The target was a NADAR domain-containing protein from leotiomyceta.

Target sequence: MPSDKPRLYVALYPSGTTNNEERKYHWAFLGWKYEEVGLKNVRSTITLLTRILIAKVEYERRLVEIMRSQPVIQDDPNWRCRTWIASVLKELARDGKAVGTSQLDWETVEATARQCVASKTADGRYQRYEDLLKRKPTWDMLEIKETMT

Starting minibinder sequence: KKKKFFLKVYFFFPGSLRKKGDKLAKKAEALAKKNVGNSASLRKELRSLFTSFAKENGLKGFPVDFLTDVVVDAAEEAEEGYKEVYVPPEYYQ

This is the structural model for those sequences.
């Protein structure tokens, strides 16, 4: 069976806020239809902190429609992009069709992503210029392994 | 050294910004295609695009740097394969 199903990741970026754990990061979903590990040392943005593989995508159009159907609440001071991420994961789990092999428990995904960044920060992974030019740390929640250090 | 560049961008903006967000995503995709292999140029153009979008629509706290970073990262990875980015609706706070 080919392994060319798109992959869905959660990605963390610095928010510019460093003294509030709840607001420390911006969150995004990333999709990767064909994963090819390149050895190119290309200058990349230095702000992406980590990617966490969470799902294999079965129906991309259905995935996008689910994302579009989630509420966007602008006048709630506790609502953030990660709140939207959590609602998407909940609906993906209820849906059961847009993604196949997956980890959709928001608490588990959030804890994993934050721990990955914390561990890499403690190791100095984001301090040296030469390290910032490398592809960012990536954790695979489906196979339970680090695929990029 | 044949190369196909495929990048798809989705902005999930609220309400009245939805159609404008779709157009913005198309412009971001076009800039990424134009600047393949030149992330510095792409970053500069994206920052300008998102800054102008925020001004034209009166958006305070619009996350210009975050949107720029996400698209640049996706564009760099799109040089190695087909990439999609799904940007959450966050431009307050």
């Amino acid at each position: 069976m080919p392994s060319d199903k798109p992959r869905l990741y959660v990605a963390l970026y610095p928010s510019g806020t460093t003294n509030n754990e709840e607001r420390k990061y911006h969150w995004a979903f990333l999709g990767w239809k064909y994963e090819e590990v390149g050895l190119k040392n290309v200058r990349s943005t230095i702000t992406l902190l980590t990617r966490i593989l969470i799902a294999k995508v079965e129906y991309e159009r259905r995935l996008v429609e689910i994302m579009r159907s989630q509420p966007v609440i602008q006048d709630d001071p506790n609502w953030r992009c990660r709140t939207w991420i959590a609602s998407v994961l909940k609906e993906l789990a209820r849906d059961g069709k847009a993604v196949g092999t997956s980890q959709l428990d928001w608490e588990t995904v959030e804890a994993t992503a934050r721990q990955c960044v914390a561990s890499k920060t403690a190791d100095g992974r984001y301090q040296r210029y030469e390290d910032l030019l490398k592809r960012k740390p990536t954790w695979d929640m489906l196979e339970i392994k680090e695929t990029m250090t | 050294k044949k190369k196909k560049f495929f990048l798809k961008v989705y902005f999930f903006f609220p309400g009245s910004l939805r159609k404008k967000g779709d157009k913005l995503a198309k412009k971001a995709e076009a800039l990424a295609k134009k600047n393949v292999g030149n992330s510095a140029s792409l970053r500069k153009e994206l920052r300008s695009l998102f800054t102008s979008f925020a001004k034209e629509n009166g958006l305070k706290g619009f996350p210009v740097d975050f949107l720029t970073d996400v698209v640049v990262d996706a564009a760099e990875e799109a040089e190695e394969g087909y990439k999609e980015v799904y940007v959450p609706p966050e431009y307050y706070q």

All structures and outcomes described here were computed predictions, and none was measured in a laboratory.

## Variant 1: Y82E and V85W

With Y82E and V85W, the binder underperformed the starting design in silico, and neither edit was kept. Binder loop residue 82 retained its backbone hydrogen bond with target Lys33, but its packing shifted from Lys33 to Tyr34. On the binder's second strand, Trp85 lay against target Leu30 as valine had, gaining no partner for its extra bulk. These small differences did not clearly explain the decline.

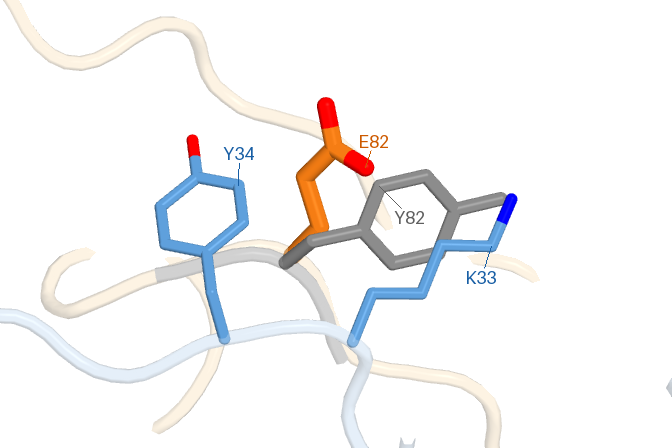
Y82E beside target Lys33 and Tyr34, with the old side chain in gray, the new one in orange and target residues in blue. The close-ups each come from a single predicted structure, whose polar contacts are dashed; the text counts only contacts that most of the models share.

## Variant 2: F66N and Y86G

The pairing of F66N and Y86G underperformed by a wide margin and was discarded. Phe66, in the binder's third helix, had rested against target Tyr13 and His26. Tyr86, on the second strand, had contacted target Leu8, Phe29, Leu30 and Met67 while pairing with the Phe29 backbone. The variant could not be placed reliably on the target, plausibly because removing both rings stripped away too much nonpolar surface.

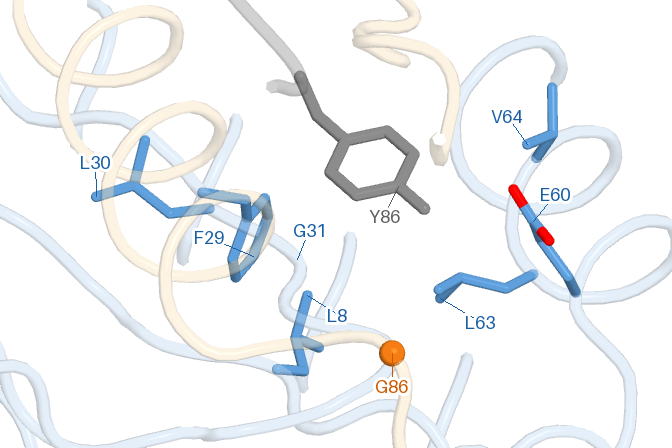
Y86G, with the variant laid onto the earlier design's pose, near target Leu8, Phe29, Leu30 and Val64.

## Variant 3: E77A and E84W

E77A and E84W together outperformed the starting sequence in silico, and this variant became the working design. Binder Glu84, on the second strand, had sat close to the like-charged target Glu60; tryptophan removed that charge and packed against target Leu30. In the third helix, Ala77 gave up salt bridges to target Arg51 and Arg135. Relief of repulsion and added nonpolar surface at position 84 may have outweighed any cost, although the edits were not tested separately.

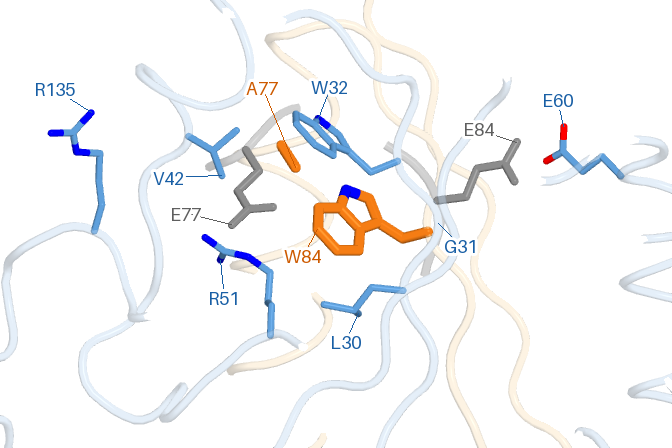
E84W and E77A with target Leu30, Arg51, Glu60 and Arg135.

## Variant 4: K27S and Y82P

The variant carrying K27S and Y82P outperformed the working design, and both edits were carried forward. Position 27, in the binder's first helix, had no persistent target contact before or after. In the working design, binder Tyr82 had leaned on target Trp32 and Lys33, whereas proline contacted Lys33 and Tyr34 and formed a backbone hydrogen bond with Lys33. Binder Tyr86 also gained a hydrogen bond to target Glu60. Proline's restricted backbone may have steadied the entry to the second strand, though a contribution from Ser27 could not be excluded.

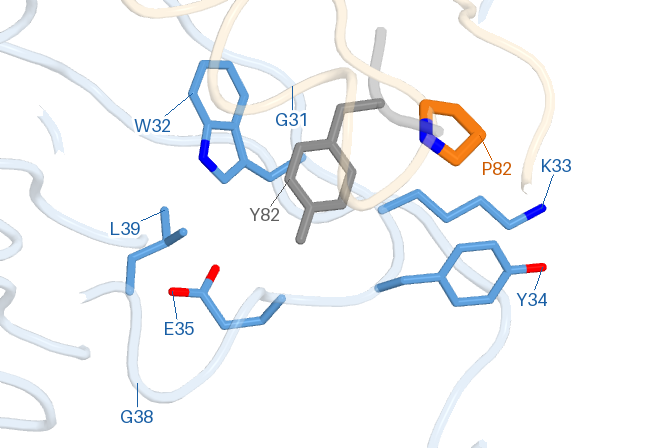
Y82P beside target Trp32, Lys33 and Tyr34.

## Variant 5: R43L and V70E

Combining R43L with V70E gave a variant that greatly underperformed, so the working design stood. In the binder's second helix, Leu43 lost the arginine's hydrogen bond to the backbone of target Ser44. Glu70, in the third helix, still touched target Tyr13, but binder Asp69 lost its packing on that ring and Asp73 its hydrogen bond to it. Placing a carboxylate at a nonpolar contact, close to two aspartates, probably disturbed this patch.

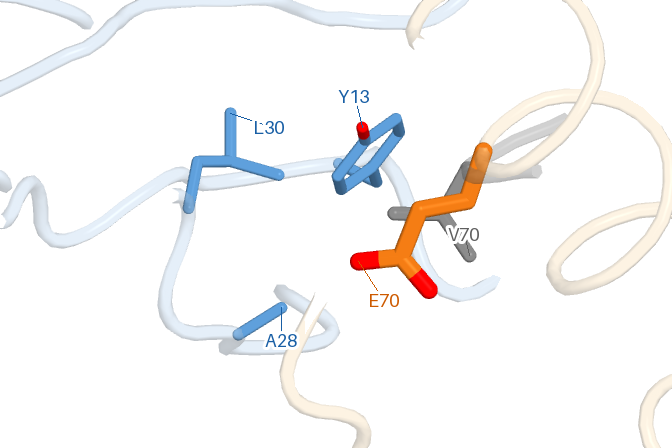
V70E with target Tyr13, Ala28 and Leu30.

## Variant 6: D73N and Y86M

D73N with Y86M underperformed severely in silico and was not retained. In the binder's third helix, Asn73 stayed against target Thr45 but lost the aspartate's hydrogen bond to Tyr13. Binder Met86 preserved the backbone pairing with target Phe29 and the packing on Phe29 and Met67, yet no longer reached Leu8, Leu63 or Val64. Lacking a hydroxyl, it also lost the hydrogen bond to target Glu60. Either edit could have accounted for the drop.

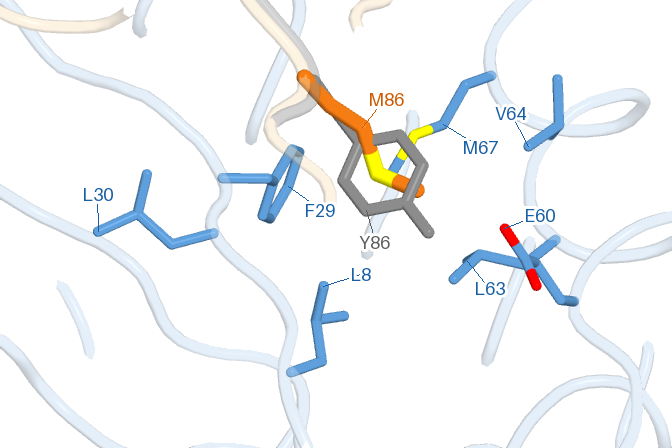
Y86M among target Leu8, Phe29, Glu60, Leu63, Val64 and Met67.

## Variant 7: D73H and K83I

A variant with D73H and K83I performed about as well as the working design, which was left unchanged. Binder His73 maintained the hydrogen bond to target Tyr13 and packed against Val42, Thr45 and Leu48, suggesting that a negative charge was not essential there. On the second strand, Ile83 remained against target Trp32 but lacked the lysine's hydrogen bond to the Lys33 backbone. New hydrogen bonds from binder Glu76 brought no net advantage.

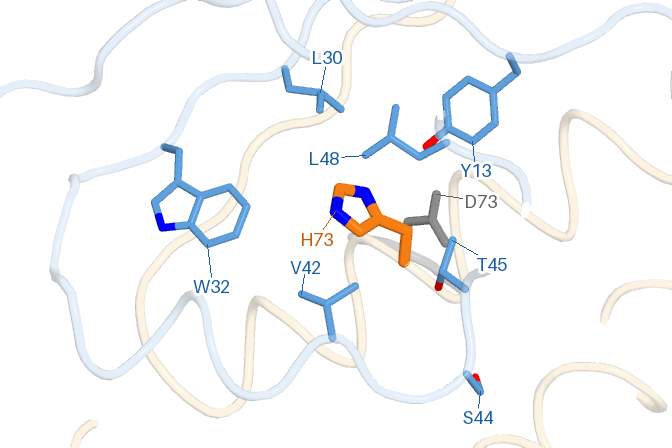
D73H with target Tyr13, Val42, Thr45 and Leu48.

## Variant 8: P82T and Y86F

P82T and Y86F jointly underperformed and were dropped. Binder Thr82 touched target Trp32 but lost the backbone hydrogen bond with Lys33. Binder Phe86 still contacted target Phe29, Val64 and Met67, but not Leu8 or Leu63, and had no hydroxyl to offer Glu60. The hydrogen bond from binder Tyr10 to that glutamate disappeared too. A looser loop, the missing hydroxyl or both may have been responsible.

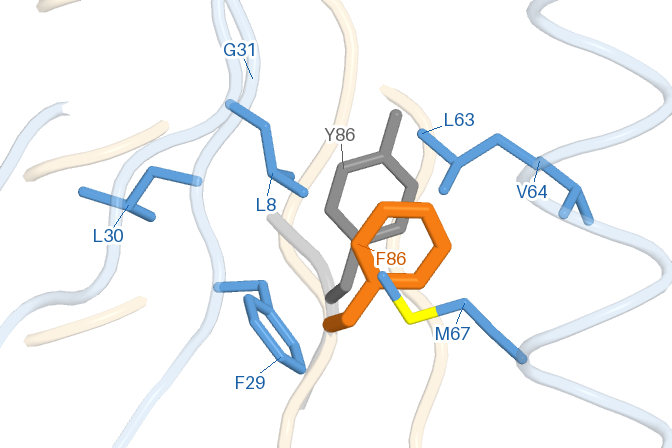
Y86F among target Leu8, Phe29, Leu63, Val64 and Met67.

## Variant 9: V70I and K83M

After V70I and K83M were introduced, the binder outperformed the working design in silico and replaced it. Binder Ile70, one carbon larger than valine, kept its contact with target Tyr13 and extended to Leu30. Binder Met83 stayed on target Trp32 and also reached Leu30, while giving up the hydrogen bond to the Lys33 backbone. Helix and strand thus converged on the same leucine, and fuller hydrophobic packing was a likely source of their joint benefit.

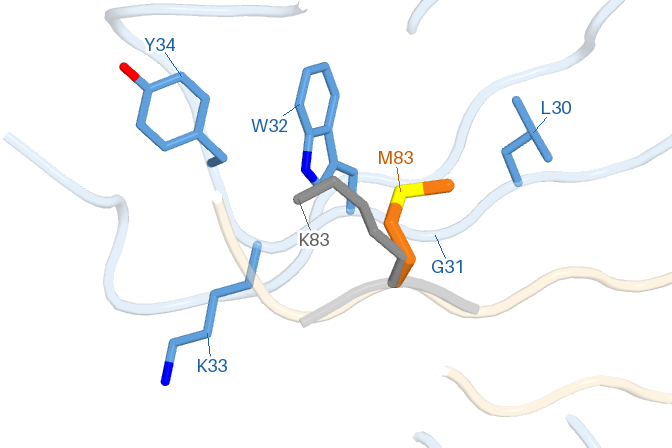
K83M beside target Leu30, Trp32 and Lys33.

## Variant 10: Y10L and F66H

The edits Y10L and F66H led to a variant that underperformed and was set aside. On the binder's first strand, Leu10 preserved the packing on target Val64 but could not hydrogen-bond to Glu60. Binder His66 met target Tyr13 and His26, as phenylalanine had, with a smaller and more polar ring. Nearby, binder Asp69 lost contact with target Tyr13, and binder Ile70 with target Leu30, so both edited regions may have loosened.

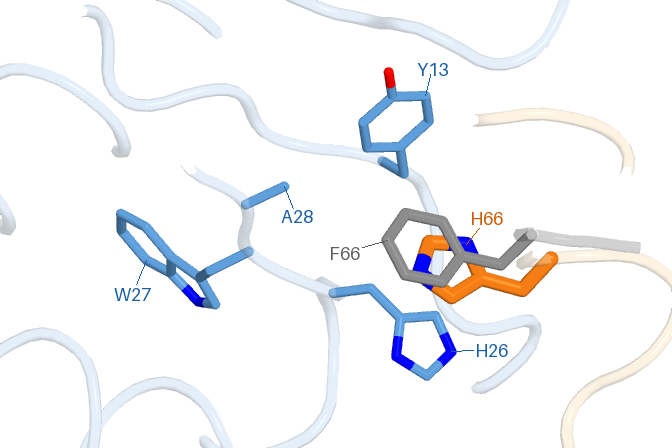
F66H with target Tyr13, His26, Trp27 and Ala28.

## Variant 11: I70L and A77E

I70L with A77E roughly matched the working design in silico, and neither was adopted. Binder Leu70 remained on target Tyr13 but exchanged Leu30 for Ala28. Binder Glu77 restored the salt bridges to target Arg51 and Arg135 while keeping its contacts with Trp32. The bridges may have barely repaid the cost of drawing charged groups out of water, or the change at position 70 may have offset them.

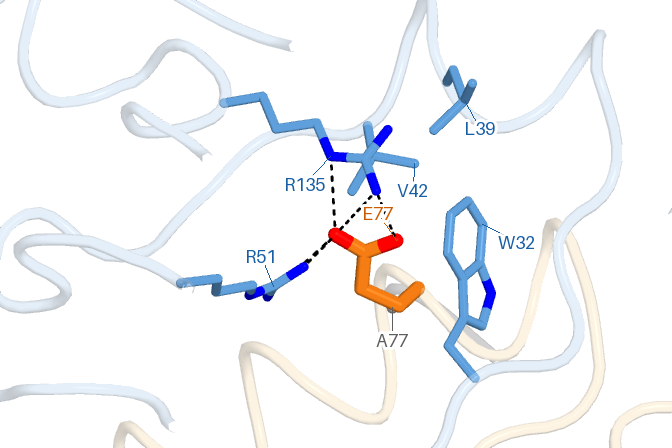
A77E with target Trp32, Arg51 and Arg135.

## Variant 12: D73T and W84T

With D73T and W84T, the variant underperformed by a large margin and was rejected. Binder Thr73 packed against target Thr45 and Leu48 but lacked the aspartate's hydrogen bonds to Tyr13 and Thr45. Binder Thr84 kept only the backbone pairing with target Gly31, losing the tryptophan's packing across Pro6, Gly31 and Glu60. Threonine seemed a poor substitute for both the polar anchor and the broad ring, though their shares of the loss were unresolved.

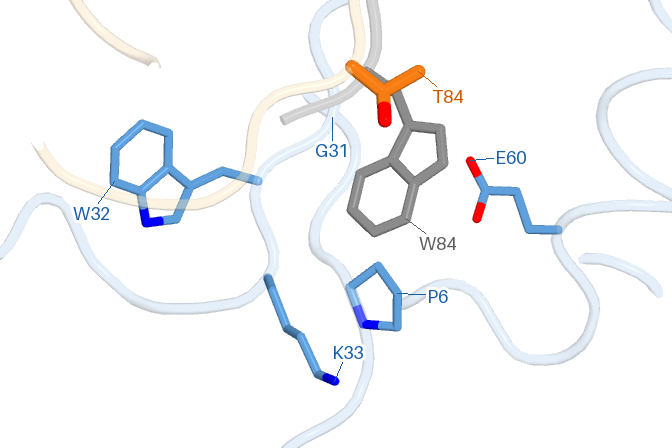
W84T beside target Pro6, Gly31 and Glu60.

## Variant 13: A77F and E80W

A77F and E80W left the binder about level with the working design and were not carried forward. Both sat in the third helix. Binder Phe77 added packing on target Val42, Ser44, Leu48 and Arg51. Where binder Glu80 had only grazed a target loop, tryptophan lay against its Val37, Gly38, Asn41 and Val42 and made a backbone hydrogen bond with Glu35. The contacts did not explain why this larger interface gave no improvement.

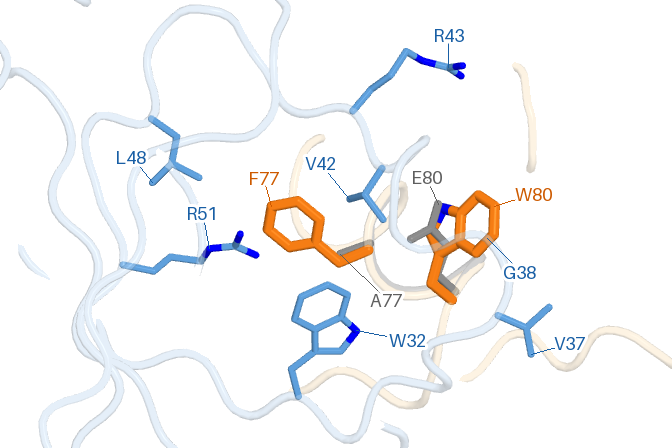
E80W and A77F with target Trp32, Val37, Gly38, Val42, Leu48 and Arg51.

## Variant 14: D73A and E80D

D73A paired with E80D underperformed in silico, leaving the working design in place. Binder Ala73 still touched target Thr45, but its methyl group could not sustain the hydrogen bonds to Tyr13 and Thr45. Binder Asp80, like the glutamate before it, only brushed the target loop. Position 73 was the likelier cause, since asparagine and threonine there had also lost the bond to target Tyr13 in underperforming variants, although each came with a second edit.

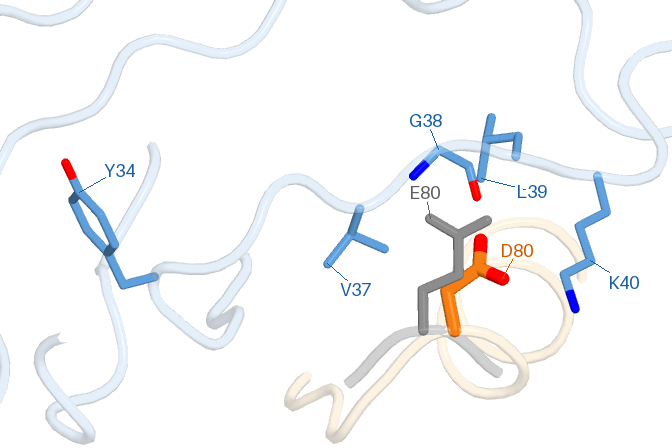
E80D near target Val37, Gly38 and Lys40.

## Variant 15: A77Q and E90D

The variant with A77Q and E90D was on a par with the working design and did not displace it. Binder Gln77 hydrogen-bonded to target Arg51 and still packed on Trp32, but lost its backbone hydrogen bond to that tryptophan. In the binder's terminal loop, Asp90 stayed against target Cys81 and added a salt bridge with Arg80. These polar gains were apparently minor, or were balanced by losses such as that between binder Tyr86 and target Val64.

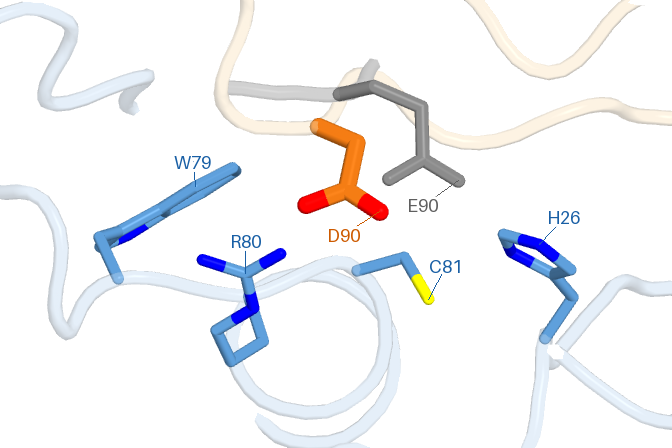
E90D with target His26, Trp79, Arg80 and Cys81.

## Final design and target preferences

Variant 9 was the best overall, combining K27S, V70I, E77A, Y82P, K83M and E84W. It far outperformed the starting design in silico, and its interface was predicted with confidence.

Final sequence: KKKKFFLKVYFFFPGSLRKKGDKLAKSAEALAKKNVGNSASLRKELRSLFTSFAKENGLKGFPVDFLTDIVVDAAEAAEEGPMWVYVPPEYYQ

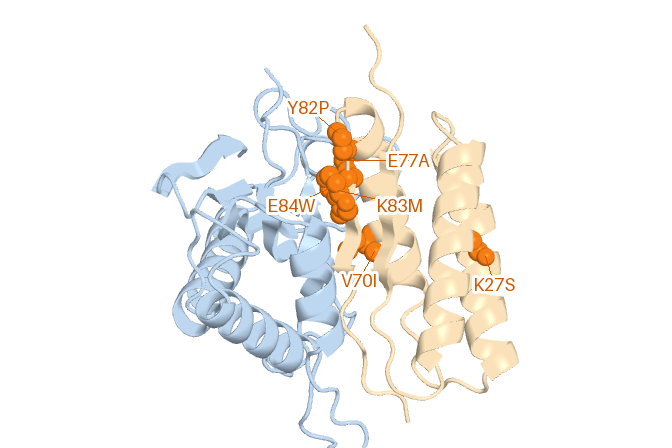
The whole final complex, with the target in pale blue, the binder in pale orange and side chains that differ from the start as orange spheres.

The predictions favored a binder whose second strand and preceding loop paired with the backbone of target Phe29, Gly31 and Lys33. Along this segment they preferred proline at 82, methionine at 83 against target Leu30 and Trp32, and tryptophan at 84. At 86 they favored tyrosine, with its ring among nonpolar residues and a hydrogen bond to target Glu60, a partner shared with binder Tyr10. Binder Phe12, Pro88 and Pro89 packed around target Trp84 but were never varied.

On the third helix, the favored arrangement surrounded target Tyr13 with phenylalanine at 66, an aliphatic residue such as isoleucine at 70, and a hydrogen-bonding partner at 73, either aspartate or histidine. Extra bulk or polar contacts at binder positions 77, 80 and 90 brought no clear predicted gain. With the caveat that all edits came in pairs, the predictions argued against acidic residues at binder positions 70 and 84, against replacing the aromatic residues at 10, 66, 84 and 86, and against any residue at 73 that let go of target Tyr13.